Side-chain chemistry of a nanobody interface with a thioredoxin family protein

A surface that mixes oily and charged groups poses a difficult problem for a binder, which must cover the former without stranding the latter away from water or beside a like charge. The site considered here, on a thioredoxin family protein from an Actinomycetota bacterium, was such a surface, with aromatic, aliphatic, acidic and basic side chains spread mainly over loops and helices. All structures and outcomes below are computational predictions, unsupported by any measurement of affinity.

Target sequence: MSKIILLGANWCPVTQDAKNLFKSLKGEPGLNYEYVDIDSDKGKKLVDKFSVTDVPKTIVEDKIIFHGEPPKDKLIQLINKDT

Starting nanobody sequence: EVQLVESGGGLVQPGGSLRLSCAASGSISSEYVLAWYRQAPGKGRELVAGISSGGITGYADSVKGRFTISRDNAKNTLYLQMNSLRPEDTAVYYCAFYSYPTARTDEPDYWGQGTLVTVSS

Predicted starting complex, target first:
């Protein structure tokens, strides 16, 4: 079970597009998704860890997998990877 | 109270470059976001790029790779370097300020008056 983290900011419209994409996939088996804001305690640690300079980022297993809004087909492939 | 004054707009040929400036003054909080929005004729206002007081940036997909947002921390001045300009970049560009960029707000607290950028042959 791989946790998918969307690291972003509410003042970023591409982050909002990505959040809507993840919401649209709520019915997919195996989706384990968390939104993390860059100004939260967890977000600040992730920003420091990955030297993040722009948002959003999609992080899985301590690796940035996507920059910006993920392509829907690749995100679905990622979700289904462990099945 | 925050006041925002934009400059640097003008007429440029496709493929050209412009640099927009926005001077922010007044009661500047220690945590904020400065952003560029644009509004093309007949369209709504859209976010182009933002930069937090901590230096984190966000870009619209339509401008990523061509536009660079930056700021001069000492002067509270925001810049937008626009390269590889296209006719669809034609718009009034607005500077915007978020006083407290918490998760609770989607809208800027203050707006500038705008500067016109026209990209045409």
């Amino acid at each position: 079970m791989s946790k998918i983290i969307l690291l972003g900011a509410n003042w970023c419209p591409v982050t909002q597009d990505a959040k809507n994409l993840f919401k649209s996939l709520k019915g997919e088996p195996g989706l384990n998704y968390e939104y993390v804001d860059i100004d939260s305690d967890k977000g600040k640690k992730l920003v420091d860890k990955f030297s993040v300079t722009d948002v959003p980022k999609t992080i899985v297993e301590d690796k940035i997998i996507f920059h910006g809004e993920p392509p829907k087909d690749k995100l679905i492939q990622l979700i289904n990877k462990d099945t | 109270e925050v006041q925002l004054v934009e400059s640097g707009g003008g007429l440029v040929q496709p493929g050209g470059s412009l640099r927009l400036s926005c001077a922010a003054s007044g009661s500047i909080s220690s945590e904020y976001v400065l952003a560029w929005y644009r509004q093309a004729p007949g369209k709504g206002r859209e976010l182009v790029a933002g930069i937090s007081s901590g230096g984190i940036t966000g870009y619209a997909d339509s401008v990523k790779g061509r536009f660079t947002i930056s700021r001069d921390n000492a002067k509270n001045t925001l810049y937008l370097q626009m390269n590889s300009l296209r006719p669809e970049d034609t718009a009034v560009y607005y500077c915007a300020f978020y006083s407290y960029p918490t998760a609770r707000t989607d809208e800027p607290d203050y707006w500038g008056q705008g500067t016109l950028v026209t990209v045409s042959s």

Residues are numbered sequentially along each chain, without an antibody numbering scheme. Every edit was made in the nanobody's binding loops (CDR1 to CDR3), and each trial was compared with the incumbent, the best design up to that point. The first incumbent was the starting nanobody, which could not be placed reliably on the target.

1. Gly58→Trp in CDR2, with Pro101→Tyr in CDR3, was predicted to impair binding. Aromatic rings offer broad surfaces for packing, but the binding orientation remained uncertain, so no contact could explain the result. Neither edit was kept.

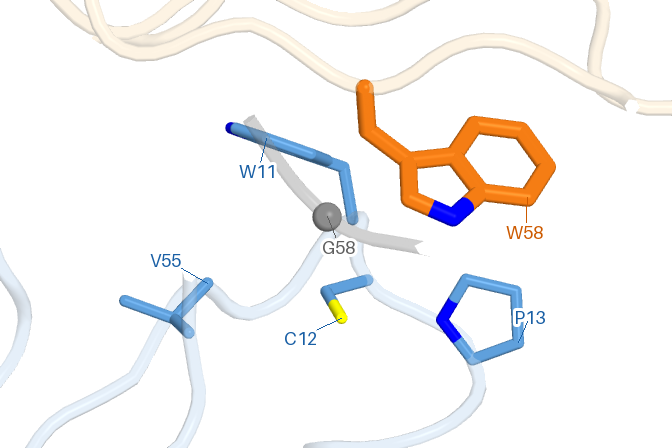
Gly58→Trp near target Trp11, Cys12, Pro13 and Val55, with the old side chain gray, the new one orange and target residues blue. Only one of the repeated predictions is pictured each time, with dashes for its possible hydrogen bonds; the text counts only contacts that most of the models share.

2. Gly50→Met in CDR2 and Asp106→Phe in CDR3 were together expected to reduce affinity. Both added hydrophobic bulk, and the second removed a negative charge. With no dependable model of either complex, the cause was unclear, and the pair was discarded.

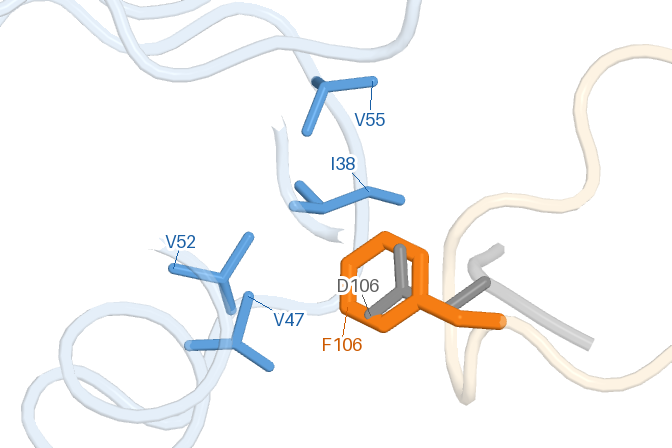
Asp106→Phe with target Ile38, Val47, Val52 and Val55.

3. Gly50→Glu alone was predicted to be deleterious. A carboxylate is costly to bury without a partner, but the nanobody still lacked a defined placement, so that explanation could not be checked. The starting design remained the incumbent.

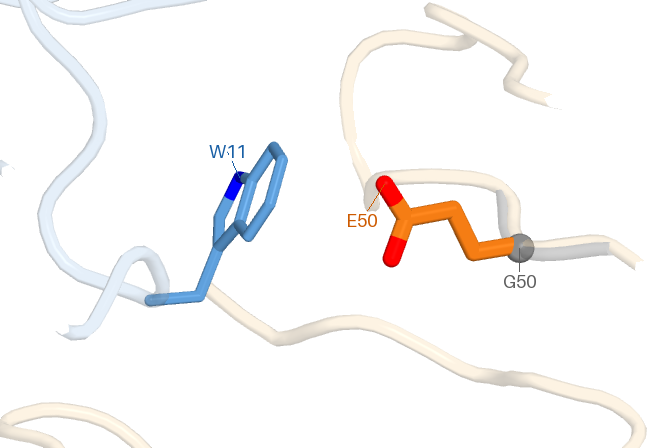
Gly50→Glu beside target Trp11.

4. With Gly58→Arg in CDR2 and Thr105→Asn in CDR3, the modelled interaction got weaker. Both new side chains could donate hydrogen bonds, yet no trustworthy interface emerged to account for the change. Both were dropped.

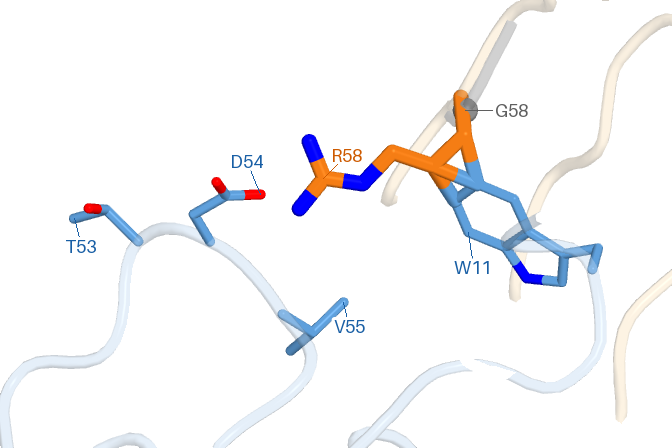
Gly58→Arg with target Trp11, Thr53, Asp54 and Val55.

5. Arg104→Glu and Asp106→Pro, both in CDR3, were expected to enhance affinity greatly. A well-defined complex appeared for the first time, in which the backbone of Glu104 hydrogen-bonded to target Asn10 and Pro106 lay against target Asn10 and Trp11. Proline restricts a loop's motion and presents a nonpolar ring well suited to tryptophan, which may have helped, although the two edits could not be credited separately. This variant became the incumbent.

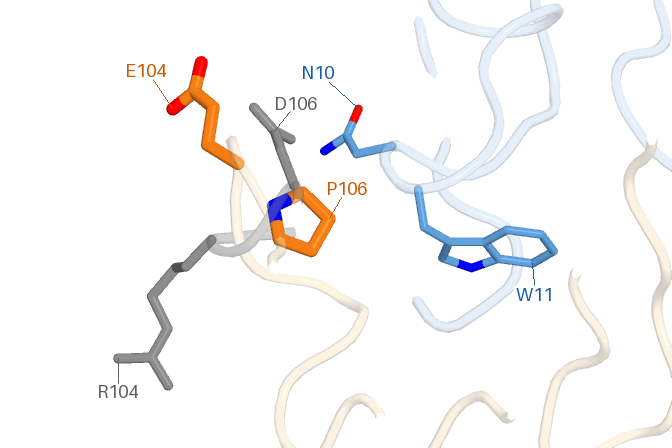
Arg104→Glu and Asp106→Pro near target Asn10 and Trp11.

6. Gly54→Arg in CDR2 was predicted to improve binding. The glycine had made no lasting contact, whereas the long, positive arginine formed a salt bridge with target Asp39. Elsewhere, binder Ile56 lost its packing against target Thr53, and binder Asp61 was no longer close to the like-charged target Glu69. The new ion pair was the likeliest source of the gain, and Arg54 was carried forward.

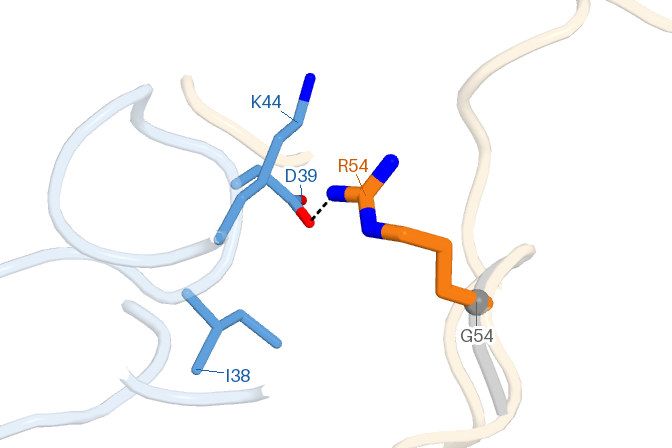
Gly54→Arg with target Ile38, Asp39 and Lys44.

7. Glu31→Arg in CDR1, combined with Pro106→Thr in CDR3, was predicted to destabilize the complex severely. Glu31 had sat near the like charge of target Asp39 but paired with target Lys44; arginine instead brought a positive charge close to that lysine. Thr106 lost proline's contacts with target Asn10 and Trp11, and binder Arg54 switched from target Asp39 to Asp48. Either the charge reversal or the lost packing could have been responsible, and neither edit was retained.

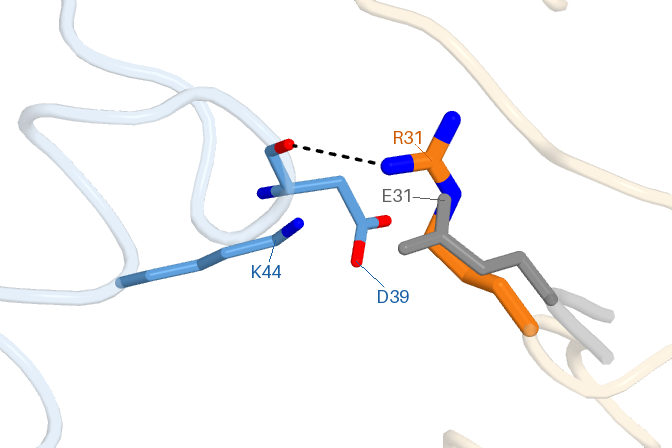
Glu31→Arg with target Asp39 and Lys44.

8. The modelled interaction got much weaker with Gly50→Ala in CDR2 and Tyr98→Trp in CDR3. Ala50 pressed against target Trp11, which glycine had only grazed, and Trp98 contacted the same ring as tyrosine had. No lost contact explained the decline, though two enlarged residues may have crowded the tryptophan. The incumbent stood.

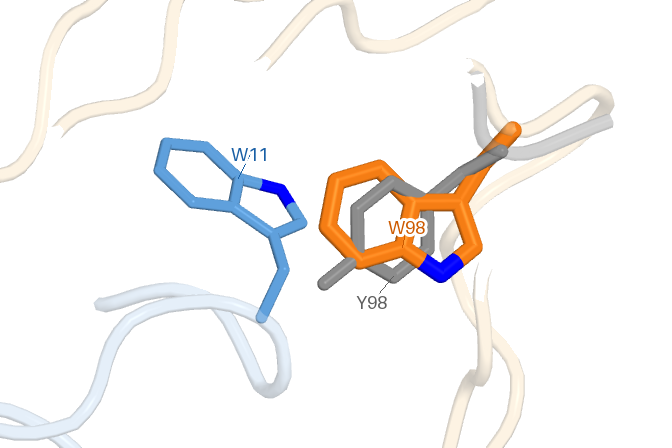
Tyr98→Trp beside target Trp11.

9. Gly50→Ala by itself was expected to reduce affinity, though less than the preceding pair, suggesting that Trp98 had added a penalty of its own. The methyl group again met target Trp11, and binder Asp61 came close to target Glu69. Since methionine and glutamate had also featured in poorer variants, position 50 may have had little room for any side chain. Glycine was kept.

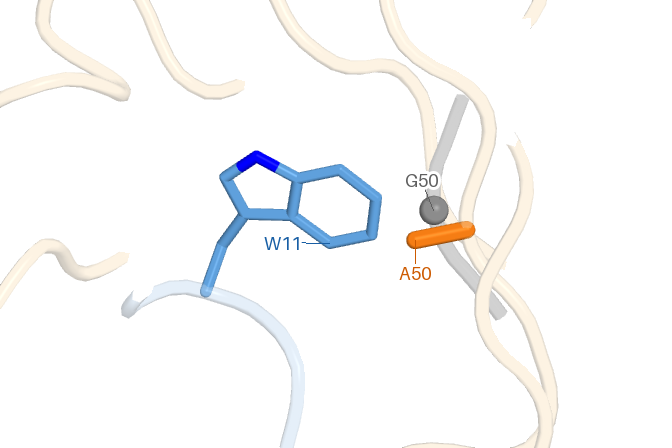
Gly50→Ala beside target Trp11.

10. Arg54→Gly in CDR2 and Glu104→Gly in CDR3 were predicted to be strongly deleterious. The salt bridge to target Asp39 vanished. Position 104 only brushed target Asn10 before and after, but binder Ala103 lost its backbone hydrogen bond to that residue and Pro106 left target Trp11, perhaps because glycine loosened the loop. New packing against target Trp11, Pro13 and Val55 apparently did not compensate, and both edits were set aside.

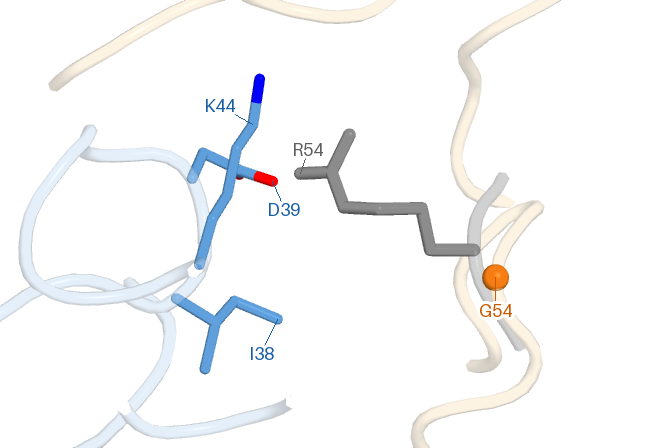
Arg54→Gly with target Ile38, Asp39 and Lys44.

11. Ile51→Leu in CDR2, with Pro101→Phe in CDR3, was predicted to stabilize the complex. Leu51 made as little contact with target Trp11 as isoleucine had. Phe101 packed against target Asp39, which proline had scarcely reached, and the backbone of binder Glu104 gained a hydrogen bond to target Gln16. Meanwhile, binder Thr102 left Asp39, and binder Glu31 lost both its salt bridge to Lys44 and its unfavorable proximity to Asp39. The phenyl ring offered a plausible explanation, but it was not tested alone. Both edits entered the incumbent.

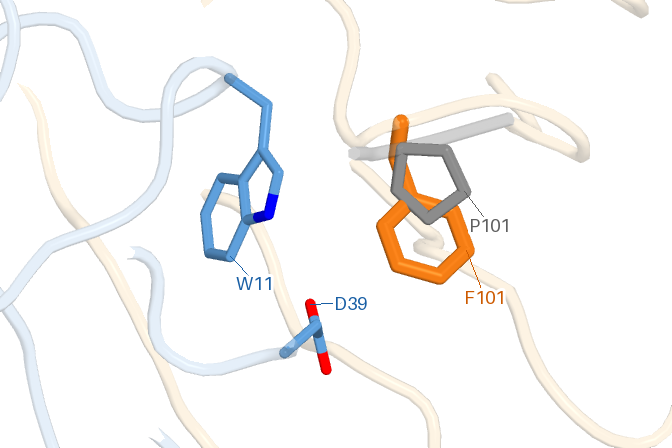
Pro101→Phe with target Trp11 and Asp39.

12. Tyr98→Thr in CDR3 was predicted to impair binding. Tyrosine had rested against target Trp11, while the short threonine made no persistent contact. As no other contact changed, the loss of aromatic packing was the probable cause, and tyrosine stayed.

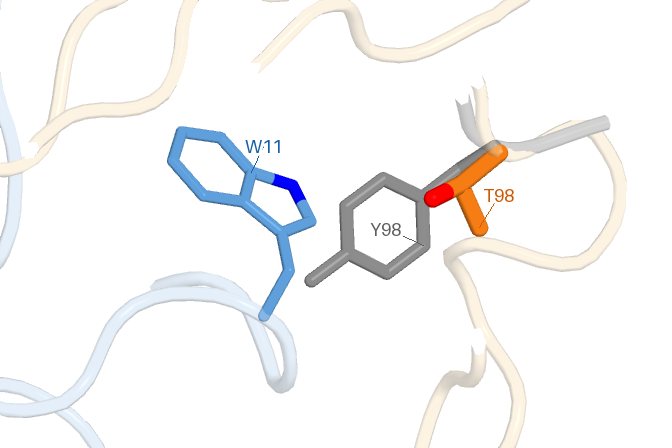
Tyr98→Thr beside target Trp11.

13. Ile56→Tyr and Gly58→Pro, both in CDR2, were expected to reduce affinity sharply. Ile56 had nestled among target Ile38, Val47 and Asp54, while Gly58 had skimmed Trp11, Cys12 and Val55. The variant no longer had a reliable orientation. Tyrosine may have been too large, or proline may have distorted the neighboring backbone; both were rejected.

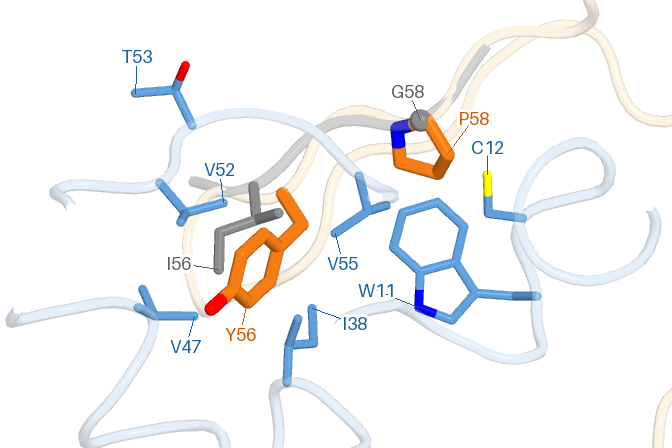
Ile56→Tyr and Gly58→Pro with target Trp11, Cys12, Ile38, Val47, Val52, Thr53 and Val55.

14. With Ile56→Arg alone, the modelled interaction got far weaker. Arginine kept contact with target Ile38, reached Trp11 and formed a salt bridge with Asp39, but gave up Val47 and Asp54. The nanobody shifted: its Thr57 lost hydrogen bonds to target Thr53, and its Arg54 lost one to the Ile38 backbone while approaching the positive Lys44. As with tyrosine, a larger, more polar residue seemed ill suited to this mostly aliphatic patch, and isoleucine was retained.

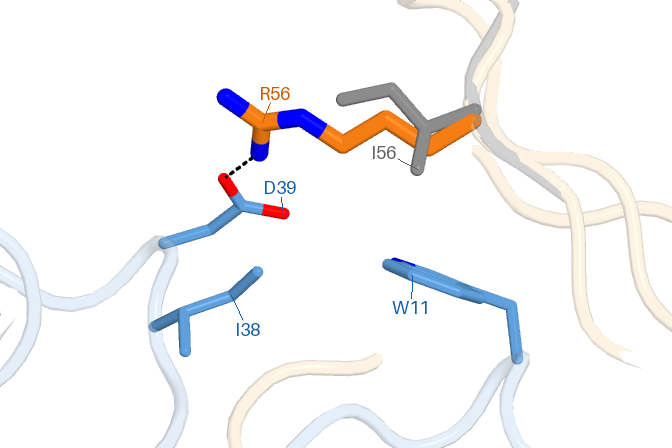
Ile56→Arg with target Trp11, Ile38 and Asp39.

15. Tyr98→Ile and Pro106→Thr in CDR3 were predicted to destabilize the complex markedly. Ile98 hardly reached target Trp11, while Thr106 kept contact with that ring but not with Asn10. Binder Glu104 also lost its backbone hydrogen bond to target Gln16. The result was consistent with a need for tyrosine's flat ring and proline's rigidity, without apportioning the loss. The incumbent was unchanged.

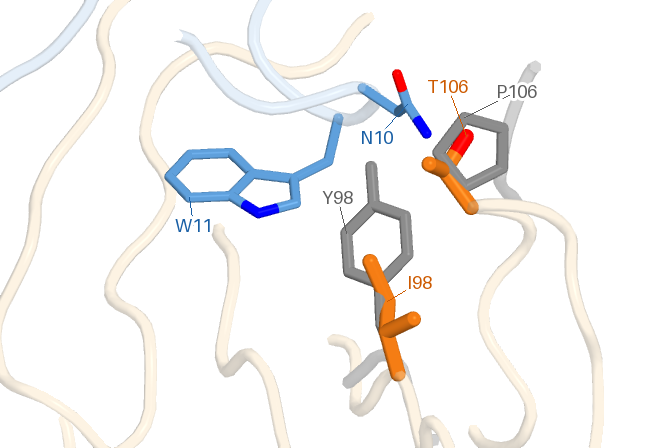
Tyr98→Ile and Pro106→Thr with target Asn10 and Trp11.

16. Thr57→Val in CDR2, with Tyr100→Asp in CDR3, was predicted to be neutral. Valine preserved the backbone-to-backbone hydrogen bonds with target Thr53 and Val55, exchanging threonine's side-chain bond to the Thr53 backbone for packing against Asp54. Neither residue at position 100 made sustained contact. The tolerance probably reflected an interaction carried mainly by the backbone, and the edits were not adopted.

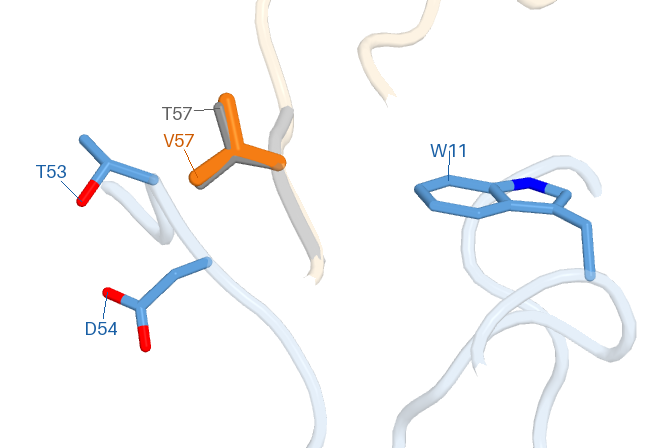
Thr57→Val with target Trp11, Thr53 and Asp54.

The best design overall was the one from trial 11, carrying Ile51→Leu, Gly54→Arg, Pro101→Phe, Arg104→Glu and Asp106→Pro. It had a confidently modelled interface and was predicted to bind far better than the starting nanobody.

Final nanobody sequence: EVQLVESGGGLVQPGGSLRLSCAASGSISSEYVLAWYRQAPGKGRELVAGLSSRGITGYADSVKGRFTISRDNAKNTLYLQMNSLRPEDTAVYYCAFYSYFTAETPEPDYWGQGTLVTVSS

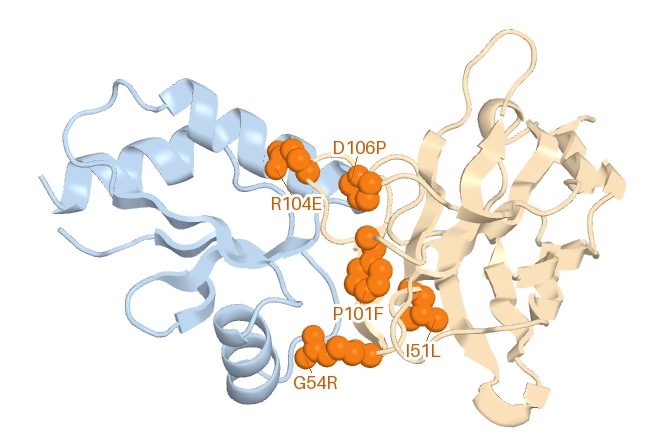
The final complex, with the target pale blue, the binder pale orange and side chains that differ from the start as orange spheres.

The predictions favored a close but uncrowded fit around target Trp11, supplied by binder Val33, Tyr98 and Pro106, with framework Leu47 against the nearby target Pro13. Tyrosine fared best at position 98, proline at 106 and glycine at 50. Along CDR2, they favored a compact hydrophobic residue at 56 against target Ile38 and Val47, and a backbone at 57 free to pair with target Thr53 and Val55.

Around that core, the models favored arginine at binder position 54, engaging target Asp39 and the Ile38 backbone. The preferred CDR3 placed Phe101 against Asp39, made backbone hydrogen bonds from Ala103 and Glu104 to target Asn10 and Gln16, and paired the Glu104 carboxylate with target Lys19, although none of these contributions was isolated. Binder Asp61 remained near the acidic target Asp17 and Glu69, an untested possible liability. The predictions argued against extra bulk at positions 50 and 98, smaller nonaromatic residues at 98, and large or charged residues at 56. On the weaker evidence of paired edits, they also disfavored replacing Gly58 or Pro106, or placing positive charge at 31 beside target Lys44.